# Designing a minibinder against an IrrE N-terminal-like domain-containing protein

Target sequence: MNHITKPKIRIDCMTAVVYVDGRDTGIKGIYNKPANVVFVDAYLNDIDKKKVTYHEMGHINHTETDYKYHRERCELQADRNMIHHLLKEELSHWDNIEDFNYVHFMEKYELTSLADESMVIEEFYNLAKII

Starting binder: QEFKPKILEIEIEASPEELRRMIERTKKGVEQIDPNSTEERDRFMYALLESYLEILEKALEEAEN

The predicted pose of the binder on its target:
Amino acid sequence: MNHITKPKIRIDCMTAVVYVDGRDTGIKGIYNKPANVVFVDAYLNDIDKKKVTYHEMGHINHTETDYKYHRERCELQADRNMIHHLLKEELSHWDNIEDFNYVHFMEKYELTSLADESMVIEEFYNLAKII
Amino acid sequence: QEFKPKILEIEIEASPEELRRMIERTKKGVEQIDPNSTEERDRFMYALLESYLEILEKALEEAEN
């Protein structure tokens, strides 16, 4: 089911998302800045597709120099972008934000690192403050 | 190993002018990659961009029908 997705390309200064057969590559997603395109493995399940897409889109503002000399920082920034958008999506489904459970969120999206947990808690607090 | 990435699905909602801009950018991406690079990642990206470019060019041709 999830491997038959027909994504729309959004053009107005937005990054194109293109689905490919990536099963034999070991690569789930990859961003190309000159072409401003993200290639995502079409055979990922729906959750992994979202995770990979938001992560790779987090590299839009990273230059080759940034990535070459600050790779770990760039990867953390991409993960924060992913967590931000996943949280916004999930929180939009709750009538009462107090019923939201960030631990269940982390389990649903298989976010397991201490850095992930720290970012989830920070992003949840920031988003809950606005609401 | 001869992996040839296949683009499975793409739905393009773009004017001919937008498609031309996307094609120009993609061509620049291809030009920055050595197709005979020793890095497998480079050869993979080259093949992906070539496949994507082919689809964009076909979409432009159809849009200008």

All structures and binding effects described here are predicted by computation, not measured in a laboratory.

## 1. L8I and L49F

The binder's strand residue L8 touches target V20, D21 and Y43, while L49, in its second helix, meets target N32 and F39. What happens with a reshaped side chain at 8 and an aromatic at 49?

The modelled interface deteriorates sharply, so the starting design remains the template, the best design so far. I8 shifts toward target A42, and F49 adds target A35 and V37, but binder M45 loses target N32. The ring may crowd its neighbors, though this variant cannot separate the substitutions.

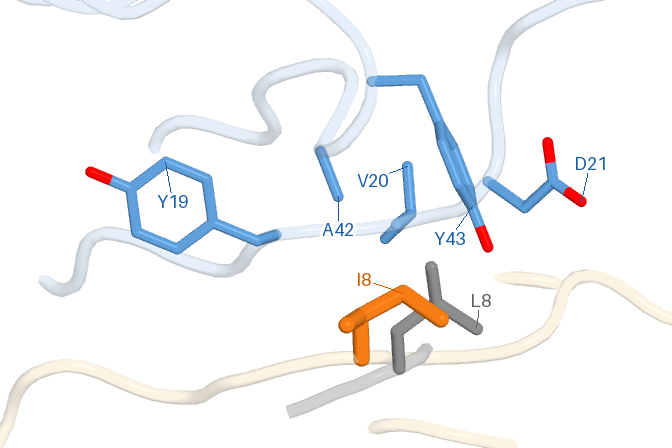
L8I beside target Y19, V20, D21, A42 and Y43, with the old side chain gray, the new one orange and target residues blue. Throughout, dashed lines are the polar contacts of just the one model drawn; only those that persist from model to model count as bonds in the text.

## 2. E13D and R25Q

Binder E13 grazes target I9 and I11. R25, in the first helix, hydrogen-bonds to the target backbone at K33 and P34 and touches A35 and N36. Can both be shortened?

Predicted binding is essentially unchanged, and the template stays. D13 only brushes target I11, and Q25 retains just A35, suggesting that the arginine's hydrogen bonds are dispensable.

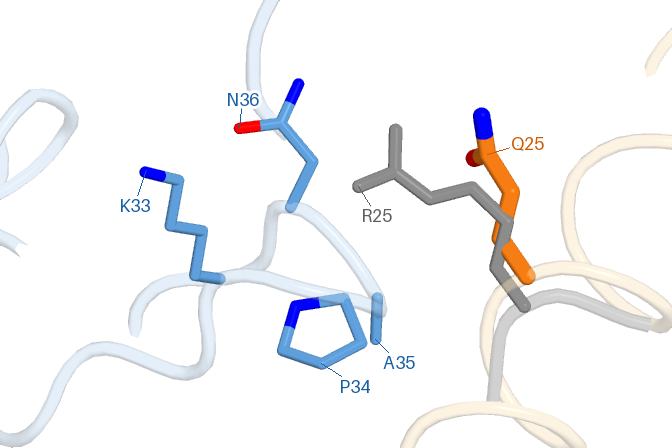
R25Q near target K33, P34, A35 and N36.

## 3. I12Q and F44Y

The binder's loop residue I12 has no persistent target contact, and F44, in the second helix, rests against target T25 and I27. How do more polar replacements fare?

The modelled interface improves, and this variant becomes the template. Q12 reaches target A16, Y44 keeps both partners, and binder E11 gains a backbone hydrogen bond to target V17. Extended strand pairing could explain the gain, as could tyrosine suiting a partly polar site.

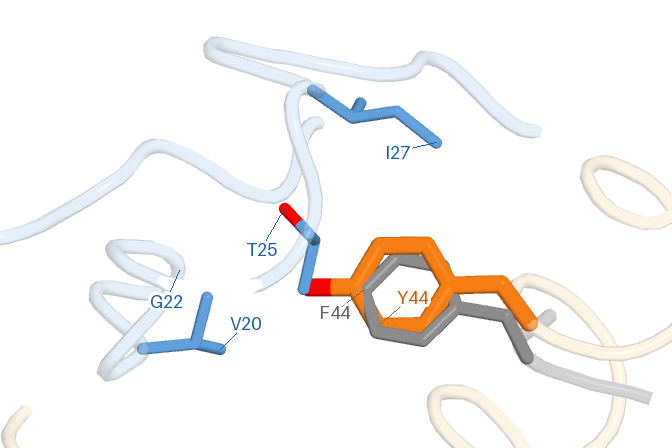
F44Y with target V20, G22, T25 and I27.

## 4. E11F and E13Q

Binder E11 pairs with the backbone of target V17 and hydrogen-bonds to Y19, while E13 has no lasting partner. Do these loop charges matter?

The variant is predicted to bind about as well and is set aside. Q13 remains unengaged. F11 loses the hydrogen bond to target Y19 but still touches it and preserves the backbone pairing, which may matter more.

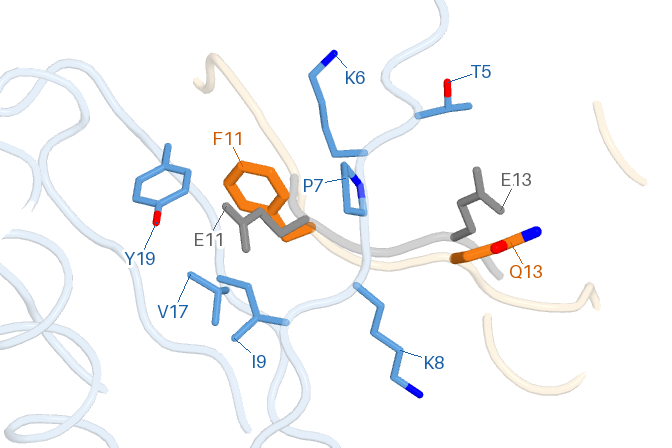
E11F and E13Q, with target residues including V17 and Y19.

## 5. Q12L and M22F

Binder Q12 touches target A16, whereas M22, in the first helix, makes no stable contact. What do leucine and phenylalanine offer here?

The modelled interface holds level, leaving the template in place. L12 loses target A16, and F22 merely skims M14 and A16. Glutamine at 12 therefore seems inessential.

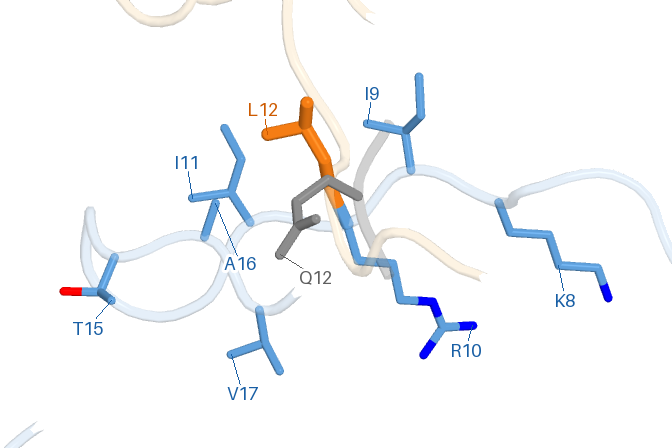
Q12L near target I11, T15, A16 and V17.

## 6. E13F and R25I

In the template, binder E13 is unengaged and R25 lies against target A35. How does trading both charges for hydrophobic groups affect things?

Expected binding hardly moves, so neither substitution is kept. F13 finds no partner, and I25 retains target A35. Hydrophobic surface probably adds little unless it can be buried.

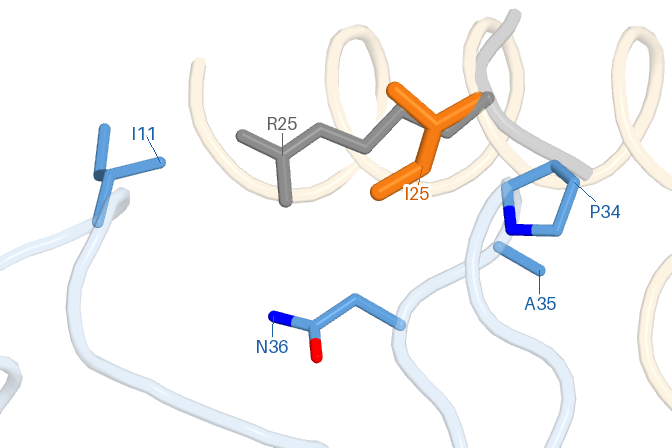
R25I with target I11, P34, A35 and N36.

## 7. I7V and E40M

Binder I7, just before the strand, touches target V18 and V20. E40, in the second helix, has no regular contact. What follows from trimming one and making the other nonpolar?

This variant is expected to be a stronger binder and becomes the template. V7 keeps only target V18, M40 reaches I27, and binder R25 regains its hydrogen bond to target K33. Methionine plausibly suits hydrophobic I27 better than glutamate does, but neither substitution is tested alone.

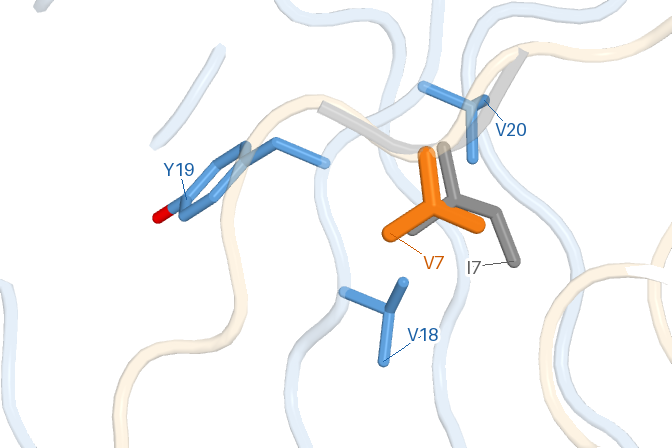
I7V beside target V18, Y19 and V20.

## 8. R21A and R41Y

Binder R21, in the first helix, forms a salt bridge with target D12, and R41, in the second, touches target I30. Are these arginines needed?

The prediction is much the same, and the template stands. A21 loses the bridge, while Y41 spans target I27 and I30. Either the bridge contributes little or the ring compensates for it.

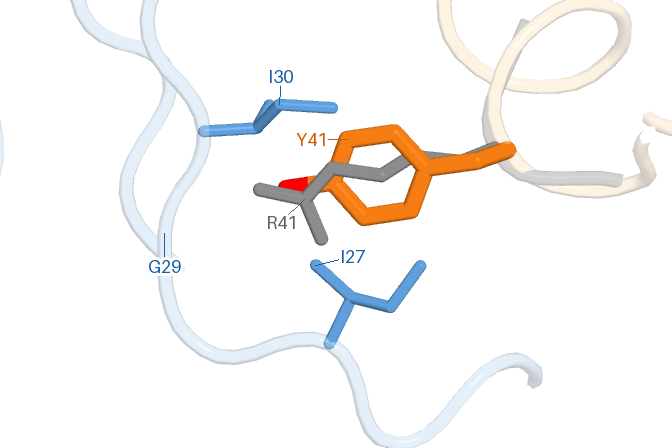
R41Y near target I27, G29 and I30.

## 9. E18F and R21Y

Binder E18 lightly brushes target I11, one helical turn from the bridge between R21 and target D12. What do aromatics do here?

The modelled interface neither improves nor deteriorates, so the template is retained. F18 only grazes target C13, and Y21 has no consistent contact. Losing the bridge again without penalty suggests that it is minor.

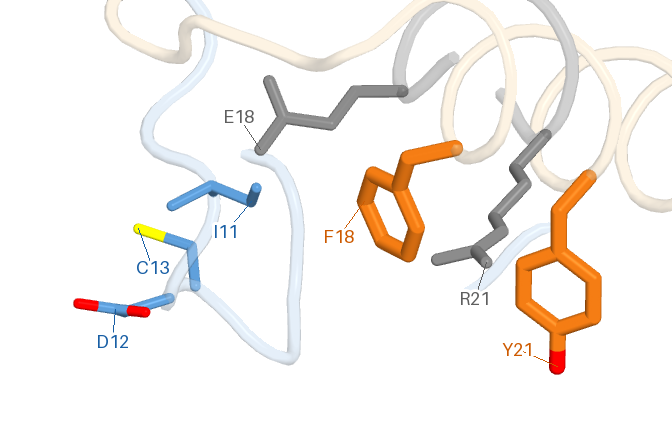
R21Y and E18F with target I11, D12 and C13.

## 10. R21A and Y44F

Binder R21 bridges to target D12, and Y44 lies against target T25 and I27. What if the bridge and the tyrosine hydroxyl go together?

The result is a poorer predicted binder and is dropped. The bridge disappears, binder E11 loses its hydrogen bond to target Y19, and F44 keeps the tyrosine's partners. Since R21A is tolerated in variant 8, Y44F is the likelier cause, although its contacts do not reveal why the hydroxyl would help.

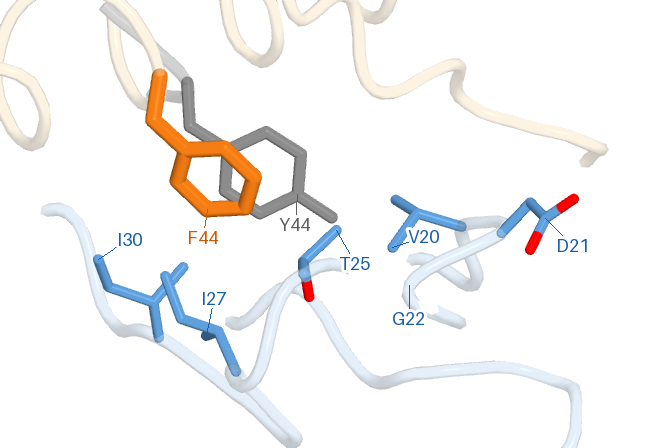
Y44F among target V20, G22, T25, I27 and I30.

## 11. E9D and Y44H

The binder's strand residue E9 pairs with the backbone of target Y19, and Y44 covers target T25 and I27. How do a shorter acid and a smaller ring behave?

The modelled interface deteriorates, and the template stays. D9 gains a salt bridge to target K6, but the binder shifts and loses a backbone hydrogen bond to target D21. Both H44 and M40 lose target I27. Histidine may cover that hydrophobic spot poorly, though D9 could also drive the shift.

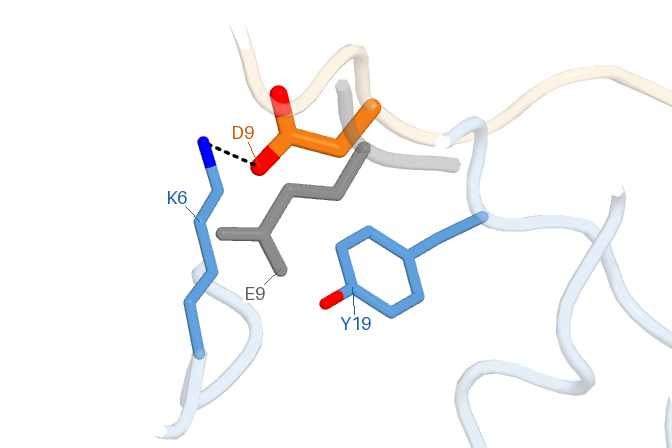
E9D with target K6 and Y19.

## 12. L8I and M22I

Binder L8 pairs with target Y19 and touches V20, D21 and Y43, while M22 just reaches target A16. Does isoleucine suit these positions?

Predicted binding stays comparable, and the variant is not adopted. I8 preserves the backbone bond and again moves toward target A42, while I22 has no firm contact. This tolerance points to L49F as the problem in variant 1, although the template differs.

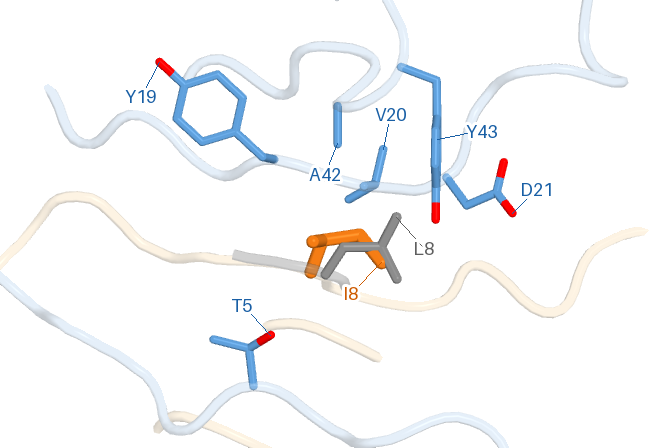
L8I near target Y19, V20, D21, A42 and Y43.

## 13. R41F and Y52I

In the binder's second helix, R41 meets target I30 and Y52 spans target V18, V37 and F39. What comes of adding one ring and removing another?

The variant is expected to be a much weaker binder and is discarded. F41 touches target I27 and I30, as the tolerated Y41 does, whereas I52 loses V37. Isoleucine is probably too small to fill this hydrophobic patch, though binder M40 also loses target I27.

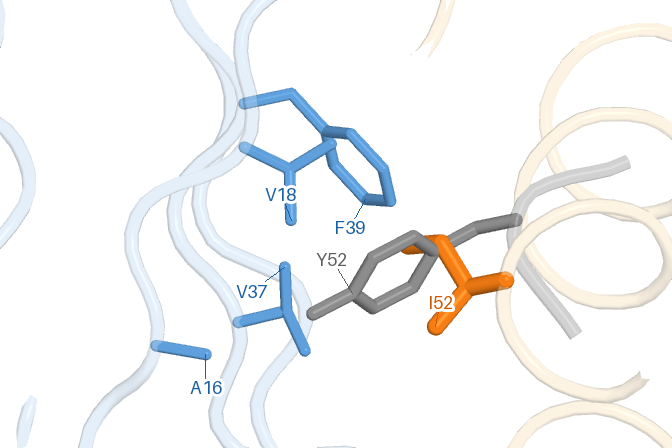
Y52I with target A16, V18, V37 and F39.

## 14. E11L and R41K

Binder E11 hydrogen-bonds to target V17 and Y19, and R41 leans on target I30. Can leucine and lysine stand in?

The modelled interface is about equal, so the template continues. L11 keeps the backbone bond and touches both partners, while K41 only skims target I27. Neither original side chain appears essential.

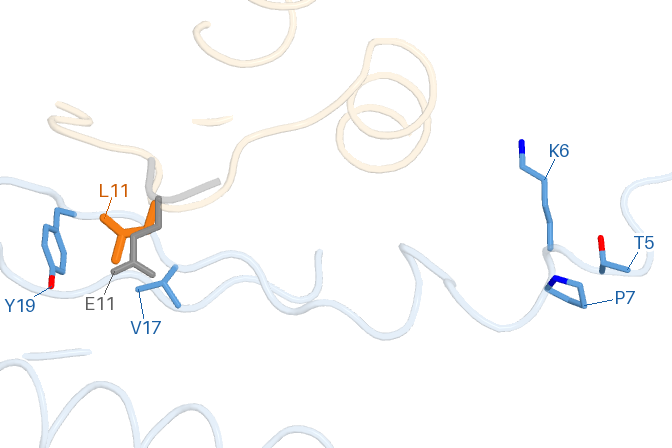
E11L near target V17 and Y19.

## 15. R21N and L49N

Binder R21 pairs with target D12, and L49 sits against target N32 and F39. What does asparagine bring to each site?

It yields a poorer predicted binder, which is not carried forward. N21 loses the bridge, while N49 keeps both neighbors and hydrogen-bonds to target N32. Because position 21 tolerates other substitutions, the likely cost is burying a polar amide against target F39.

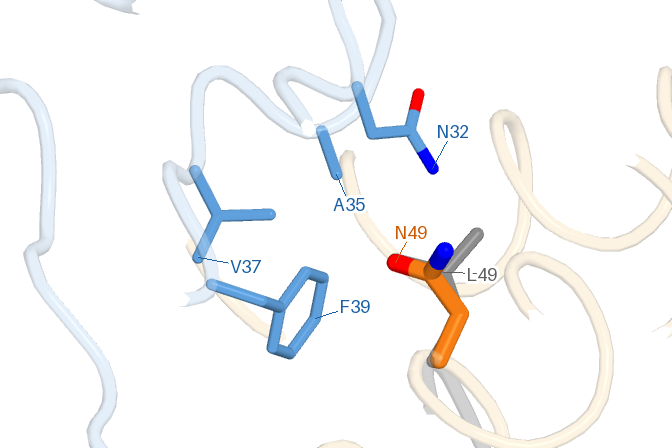
L49N with target N32, A35, V37 and F39.

## 16. K6L and E11K

Flanking the binder's strand, K6 makes a backbone hydrogen bond to target D21, and E11 engages target V17 and Y19. What happens when one charge is removed and the other reversed?

Expected binding is little changed, and the template remains. L6 keeps its bond, which needs no particular side chain. K11 loses its stable contacts, so even the backbone pairing at 11 seems optional.

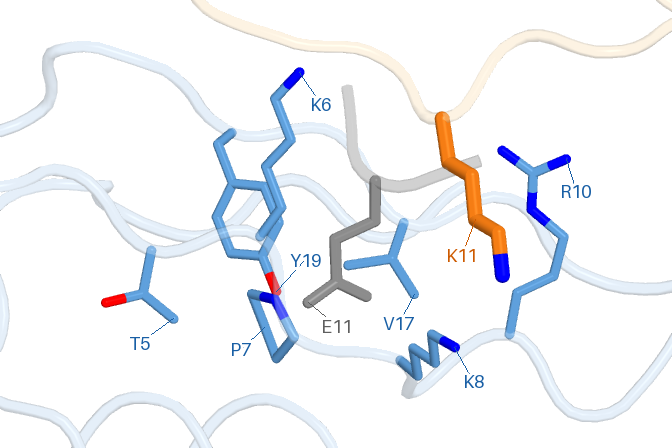
E11K with target residues including K6, K8, R10, V17 and Y19.

## The resulting design

Variant 7 is the best overall. It carries I7V, I12Q, E40M and F44Y, is a far better predicted binder than the starting design, and has a confidently modelled interface.

Final sequence: QEFKPKVLEIEQEASPEELRRMIERTKKGVEQIDPNSTEMRDRYMYALLESYLEILEKALEEAEN

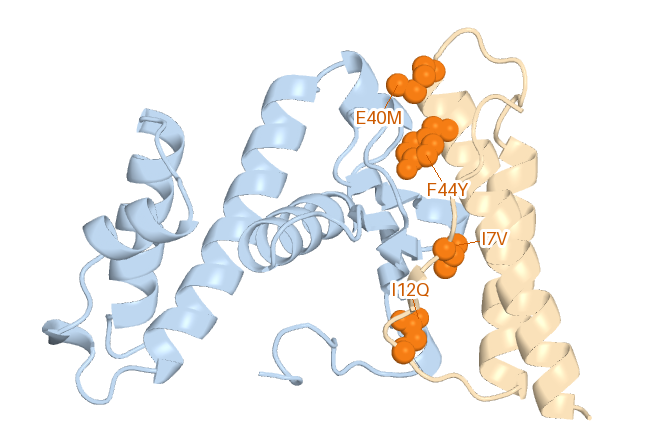
The final complex, with the target pale blue, the binder pale orange and side chains that differ from the start as orange spheres.

## What the target wants

The predictions favor a binder strand that pairs with target Y19 and D21, beside a helix covering the target's hydrophobic surface. On that helix, binder M45, L48, L49 and Y52 together cover target V18, V20, I30, V37 and F39. Position 52 appears to need a large aromatic, and 49 a medium aliphatic side chain. Near target T25 and I27, the favored designs have tyrosine at binder position 44 and methionine at 40, with valine at 7 against target V18. These preferences are inferred from paired substitutions.

Binder positions 11, 12, 13, 21, 22, 25 and 41 accept varied side chains, and an added salt bridge or hydrogen bond does not guarantee better predicted binding. The modelling argues against shrinking Y52, making L49 bulky or polar, and replacing Y44 with phenylalanine or histidine.